User: What is the target?

Model: It is a DUF3887 domain-containing protein from Roseobacteraceae, possibly just one domain of it.

User: Here are the sequences.

Target: MRKFLAAALIALLPATALAQDSVFSSYEAYERFVDTVIKQRDFKQLITRLGGRDEYTPEQLQSAQQQLAAIYPHGFTGGSVAARKELMNGFKKEVRIYWNEDVLNYCYYYAFIHDRGDSIVVLKFDLNTNSDVVFGKL

Starting minibinder, 66 residues: QKAKQEIVYRVLVNDDAVREEALAVIEAFQAQGLSGKPSDETAERIRSFIRAGKISASFSFRSKNR

The predicted pose of the binder on its target:
């Protein structure tokens, strides 16, 4: 069986069918998603998409959303990757920072990811008010 | 509740001078979040402690089957 035939079949799948929980088609797709939903303060969607649709109860999601939104009531005007650590075999750690140019209110994001070449898998992620905690995980 | 993953939620008190007050506010904040949403007063007290570097809040998550 030729490998290019299997790859061609995968390429015919619609993008929504390939949007598996915690899995992205590229780092750029992952990055756009995280930046978009954090800037919207949509922590429930962040947790559901990265963690998995069935991994948390509606009550857990609502509680996390309410607490995080209360910590960050003004949202964010900027944000990007701040640091990465490349491990072996495509494993990576990263810190992203989100800020608001009008208020002193910082959100520190940590993720442990696996770059498989054809996809990005998110294994673990954190949100934190303290930079030392997330940078310490690198 | 069903057998679901836990959200690991931790609050660290960074300033011992305010420990008892901070813990009381944190307890109220968490309880209000679980029952609805935190009150504006409690949320502002939490934000004030964070701005002053007196507490830190951490939310940790694991992805599905990872």
């Amino acid at each position: 069986m030729r490998k290019f035939l299997a790859a061609a079949l995968i390429a015919l799948l619609p993008a929504t069918a390939l949007a598996q929980d915690s899995v992205f088609s590229s780092y750029e797709a992952y990055e756009r998603f995280v930046d978009t939903v954090i800037k919207q303060r949509d922590f429930k969607q962040l947790i559901t998409r990265l963690g998995g649709r069935d991994e948390y109860t509606p009550e857990q999601l609502q509680s996390a959303q309410q607490q995080l939104a209360a910590i960050y009531p003004h949202g964010f005007t900027g944000g990007s990757v701040a640091a990465r650590k490349e491990l072996m075999n495509g494993f990576k750690k990263e810190v992203r920072i989100y800020w608001n140019e009008d208020v002193l209110n910082y959100c520190y994001y940590y993720a442990f990811i696996h770059d498989r070449g054809d996809s990005i898998v998110v294994l673990k992620f954190d949100l934190n008010t303290n930079s030392d905690v997330v940078f310490g995980k690198l | 509740q069903k057998a679901k993953q836990e959200i690991v939620y931790r609050v660290l008190v960074n300033d011992d001078a305010v420990r008892e007050e901070a813990l009381a506010v944190i307890e109220a904040f968490q309880a209000q979040g679980l029952s609805g949403k935190p009150s504006d007063e409690t949320a502002e007290r939490i934000r004030s402690f964070i701005r002053a570097g007196k507490i830190s809040a951490s939310f940790s998550f694991r992805s599905k089957n990872r």

Where does the binder sit?

Model: Its second strand pairs with the target's strand around Phe125 and Leu127, beside a helical surface that includes the target's Gln67, Leu68 and Ile71. All structures here, and every gain, loss or tie, are computed estimates rather than measurements.

User: Each trial mutates the best binder so far, the template. What do Ser58Phe and Phe59Glu do in the second strand?

Model: Predicted affinity falls sharply, and the variant cannot be placed reliably. In the template, Ser58 hydrogen-bonds to the target's Asn128, while Phe59 lies against its Gln67, Leu68 and Ile71. A charge probably suits that largely nonpolar patch badly, though either mutation could contribute.

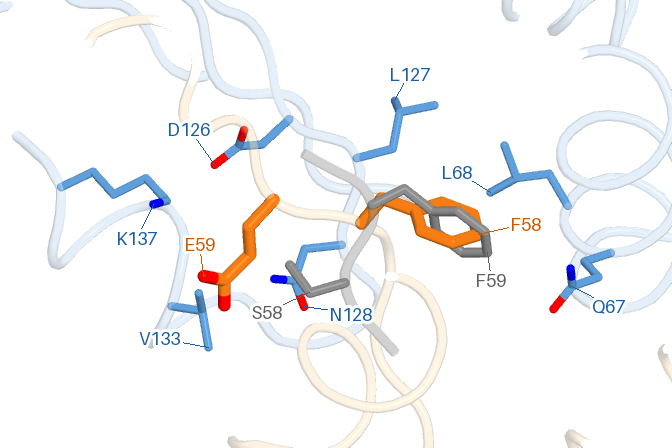
Ser58Phe and Phe59Glu, laid onto the earlier pose near the target's Leu68 and Asn128, with old side chains gray, new ones orange and target residues blue. Only one of the repeated predictions is pictured each time, with dashes for its possible hydrogen bonds; the text goes by what most predictions agree on, which may be fewer bonds.

User: What about Gln1Asn and Ser63Ala, both in loops?

Model: Computed binding is about level, so the template stays. Neither residue at position 1 makes lasting contact. Ala63 gives up serine's hydrogen bonds to the backbone of the target's Leu50 and Val122, but keeps its backbone pairing and contact with the target's Leu123.

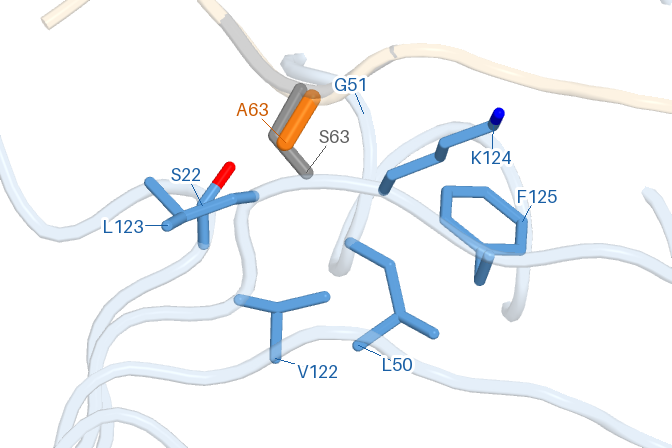
Ser63Ala beside the target's Leu50, Val122 and Leu123.

User: And Asn14Arg in a loop, with Arg47Leu in the second helix?

Model: This is a poorer predicted binder. Position 14 only grazes the target's Asn130 either way. Leu47 still meets the target's Ile71 and Pro73, but cannot supply arginine's hydrogen bond to the backbone of target Ala70, which may explain part of the loss.

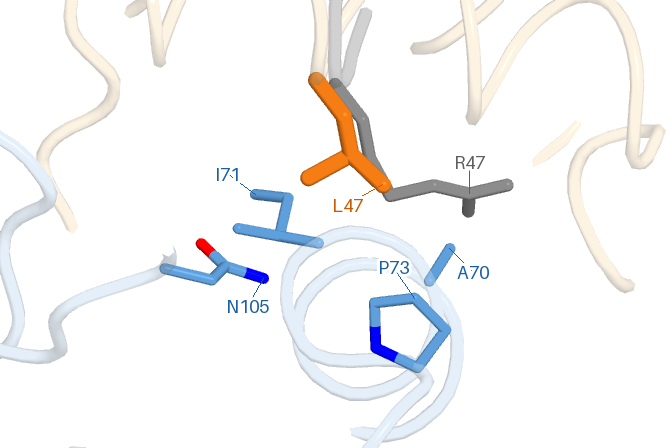
Arg47Leu near the target's Ala70, Ile71 and Pro73.

User: How does Arg62Asp fare, at the end of the second strand?

Model: Predicted affinity rises, and this becomes the template. Arg62 bonded to the target's Tyr56 through its backbone, whereas Asp62 forms a salt bridge with the target's Lys124. Replacing a positive charge with a negative one beside lysine is the likely benefit.

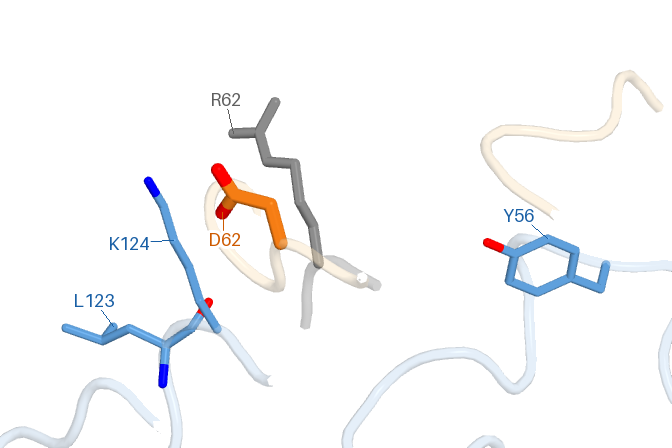
Arg62Asp with the target's Tyr56 and Lys124.

User: What happens with Phe29Gln in the first helix?

Model: Computed binding goes down. The phenylalanine ring covers the target's Gln67, Ala70 and Ile71, while glutamine merely brushes Gln67. The binder's Tyr9 gains contact with target Ile71, apparently without replacing that nonpolar cover.

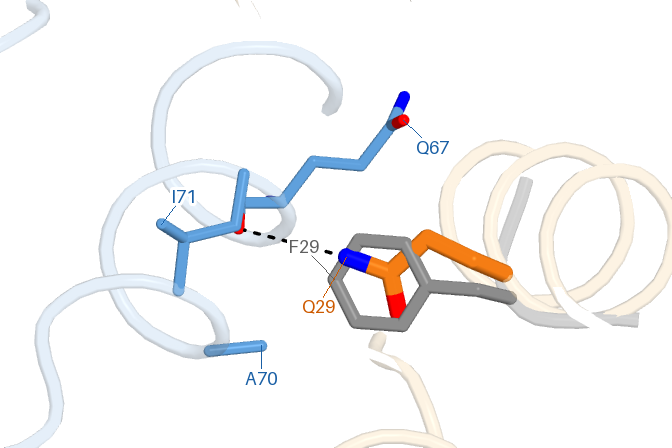
Phe29Gln facing the target's Gln67, Ala70 and Ile71.

User: And Ser56Gly with Phe61Lys, in the second strand?

Model: The result is a much poorer predicted binder. Position 56 makes only light contact before and after. Lys61 keeps the pairing with the target's Phe125 and gains a salt bridge to its Glu55, but loses the ring's contacts with target Gly51, Gly52 and Tyr56. Lost nonpolar contact may matter, as may glycine loosening the strand.

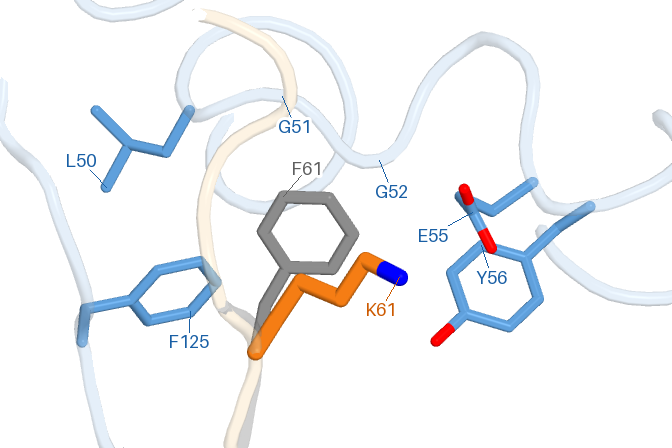
Phe61Lys among the target's Glu55, Tyr56 and Phe125.

User: What do the loop mutations Pro38Ile and Asn65Tyr do?

Model: Computed binding goes up, and both join Asp62 in the template. Proline touched the target's Gln66, and isoleucine reaches its Gln67 too. Asn65 had no lasting partner, whereas tyrosine rests against the target's Ser22, Val23 and Val121. Both plausibly bury more surface, so neither gets sole credit.

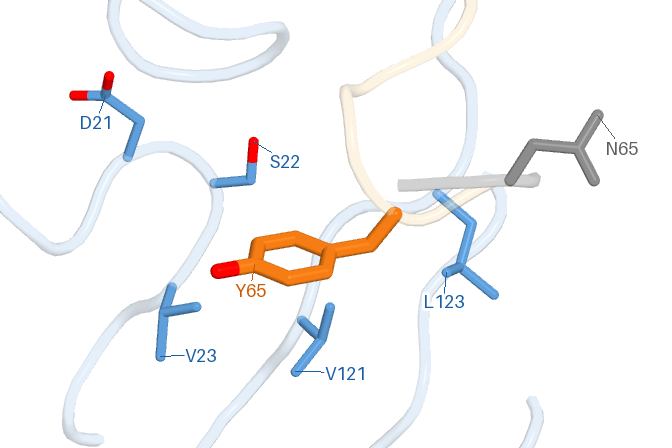
Asn65Tyr near the target's Ser22, Val23 and Val121, with the old binder laid onto the new pose.

User: How about Ile50Ala in the second helix, with Lys64Leu in the tail?

Model: Predicted affinity falls steeply. Ala50 retains contact with the target's Thr129 but no longer reaches its Ile71. Leu64 picks up the target's Asp21, Ser22 and Gly52, yet loses lysine's backbone pairing with target Gly51. Either loss could matter, as could removing a positive charge near target Glu55.

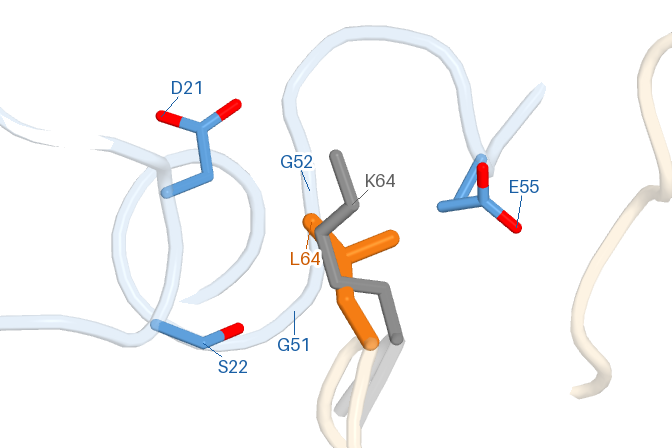
Lys64Leu beside the target's Asp21, Gly51 and Glu55.

User: And Ala3Ser with Ser63Asn, both in loops?

Model: Computed binding goes down a long way. Position 3 loses its faint contact with the target's Glu55 and Gln60. Asn63 still bonds to the backbone of target Val122, but loses serine's side-chain bond to target Leu123 and its contact with Gly51. The larger amide may fit poorly, although it is not tested alone.

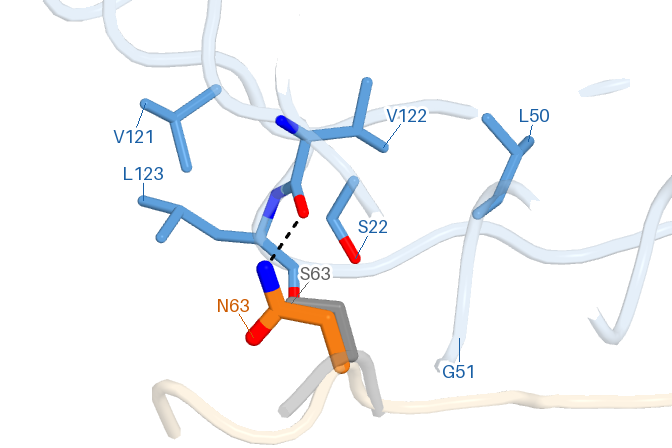
Ser63Asn near the target's Gly51, Val122 and Leu123.

User: What does Phe61Leu do?

Model: Predicted affinity is essentially unchanged, and the template keeps phenylalanine. Leucine gives up the target's Ile47 and Tyr56, meets its Gly51, and preserves both contact and backbone pairing with its Phe125. A sizeable nonpolar side chain seems sufficient, even without a ring.

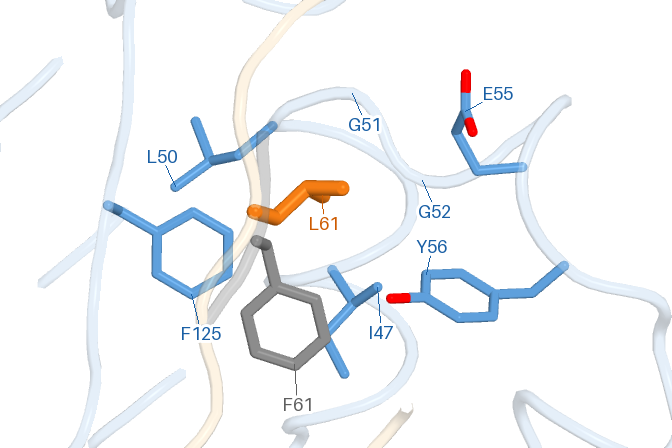
Phe61Leu among the target's Ile47, Gly51, Tyr56 and Phe125.

User: And Phe59Ser?

Model: It makes a poorer predicted binder. Backbone pairing with the target's Leu127 survives, but serine loses the ring's contacts with target Gln67, Leu68 and Ile71. Strand pairing alone does not seem to replace that nonpolar bulk.

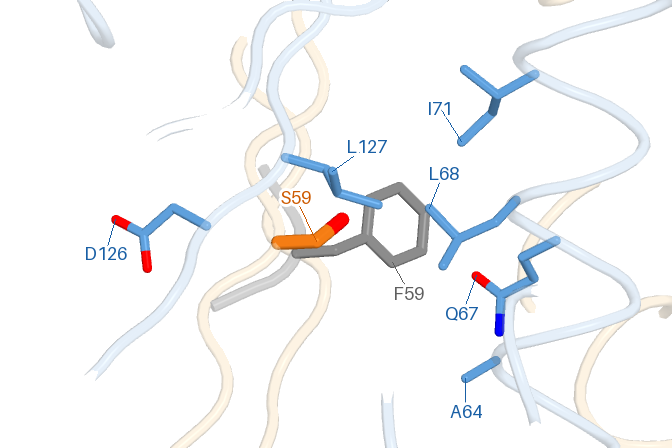
Phe59Ser near the target's Gln67, Leu68, Ile71 and Leu127.

User: What about Gly36Ser in a loop, with Arg47Phe?

Model: Predicted affinity falls. Ser36 loses glycine's backbone hydrogen bond to the target's Gln66. Phe47 meets the target's Pro73, His74 and Asn105, but leaves its Ile71 and Ala70. As with leucine, the missing bond to Ala70 is a suspect, though both replacements come with another mutation.

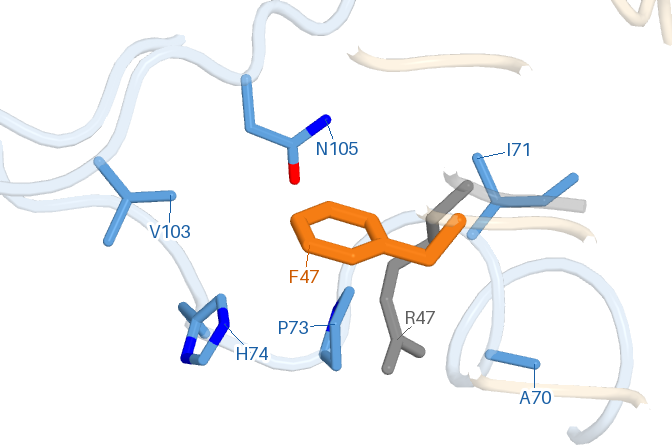
Arg47Phe beside the target's Ala70, Pro73, His74 and Asn105.

User: How does the binder's Ser63Ala fare alone on this template?

Model: Computed binding goes down. Alanine keeps backbone pairing with the target's Leu123, but loses the hydroxyl's bonds to the backbone of target Val122 and Leu123, along with contact to Gly51. The earlier tie involved another template and Gln1Asn, so the hydroxyl's value may depend on context.

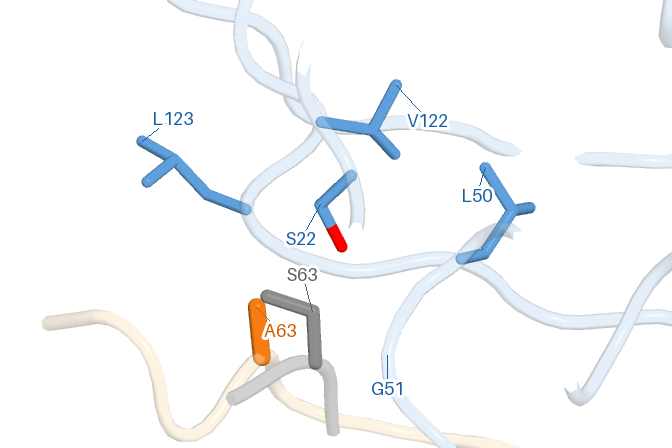
Ser63Ala with the target's Gly51, Val122 and Leu123.

User: And Ile50Pro with Tyr65Trp?

Model: This is a far poorer predicted binder, with no dependable placement on the target. In the template, Ile50 touches the target's Ile71 and Thr129, and Tyr65 its Ser22, Val23 and Val121. Proline may disrupt the second helix, so tryptophan's own effect is unknown.

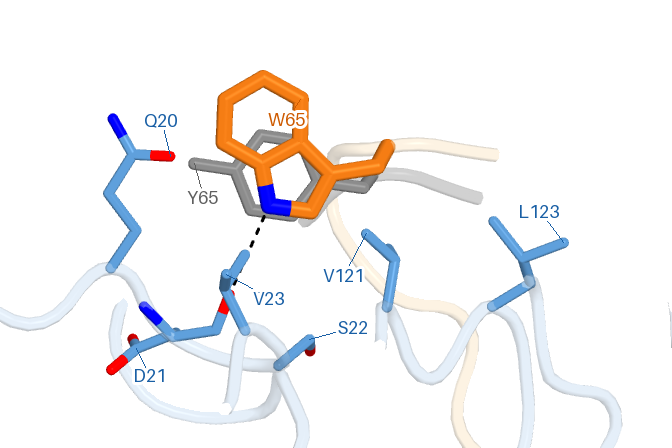
Tyr65Trp near the target's Ser22, Val23 and Val121.

User: What happens with Ile50Tyr and Ser63Leu?

Model: Predicted affinity falls substantially. Tyr50 keeps isoleucine's partners, the target's Ile71 and Thr129. Leu63 spreads across the target's Leu50, Gly51 and Val122 through Phe125, but loses all of serine's hydrogen bonds, including the backbone pairing. Extra bulk may disturb that pairing, though tyrosine could share the blame.

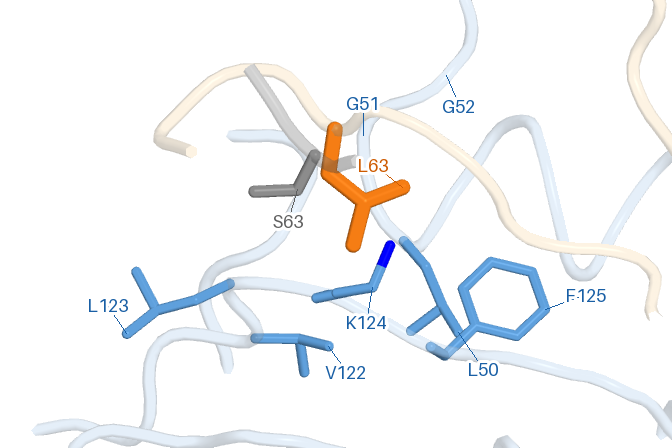
Ser63Leu among the target's Leu50, Gly51, Leu123 and Phe125.

User: And Phe61Glu?

Model: Computed binding goes down. Glutamate stays paired with the target's Phe125 and hydrogen-bonds to its Tyr56, but leaves its Ile47 and sits near the like-charged target Glu55. Repulsion may contribute, but the lysine variant's loss and leucine's tie suggest a broader preference for nonpolar side chains.

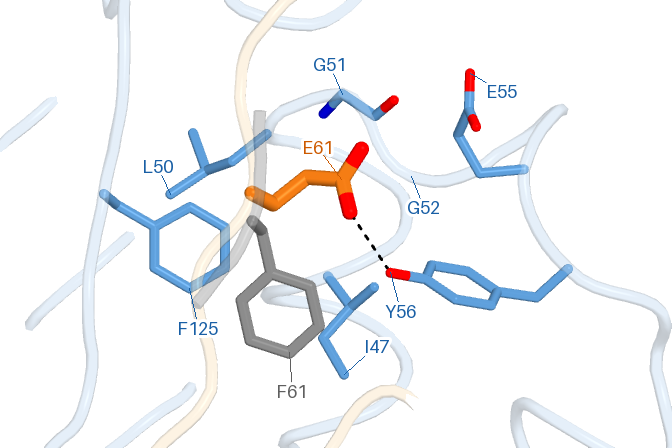
Phe61Glu near the target's Glu55, Tyr56 and Phe125.

User: What does Phe29His do?

Model: It gives a poorer predicted binder. Histidine touches the target's Gln67 and hydrogen-bonds to its backbone, but loses phenylalanine's contacts with target Ala70 and Ile71. As with glutamine, a polar side chain seems a poor exchange for covering that patch.

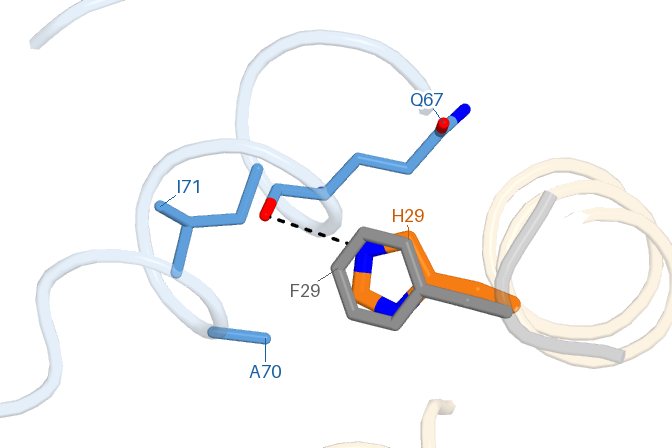
Phe29His facing the target's Gln67, Ala70 and Ile71.

User: Which design is best overall?

Model: The template carrying Pro38Ile, Arg62Asp and Asn65Tyr is a far better predicted binder than the start, and its interface is modelled with confidence.

Final sequence: QKAKQEIVYRVLVNDDAVREEALAVIEAFQAQGLSGKISDETAERIRSFIRAGKISASFSFDSKYR

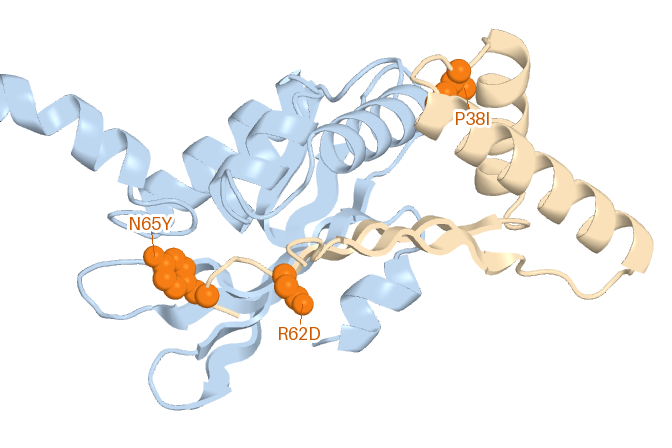
The final complex, with the target pale blue, the binder pale orange and the side chains that differ from the start as orange spheres.

User: So what does this target want from a binder?

Model: The predictions favor backbone pairing from binder positions 57, 59, 61 and 63 to the target's Thr129, Leu127, Phe125 and Leu123, supported by nonpolar side chains. Phenylalanines at binder positions 29 and 59 cover the patch around target Ile71, and position 61 accepts phenylalanine or leucine.

They also favor aspartate at binder position 62, opposite target Lys124, and a small hydrogen-bonding serine at 63 in the final design. Evidence for the binder's Ile38, Tyr65, Arg47, Ile50 and Lys64 comes only from paired mutations, but supports keeping them.

The predictions argue against polar replacements at binder positions 29 and 59, charge at 61 and, less certainly, bulk at 63 or proline in the second helix.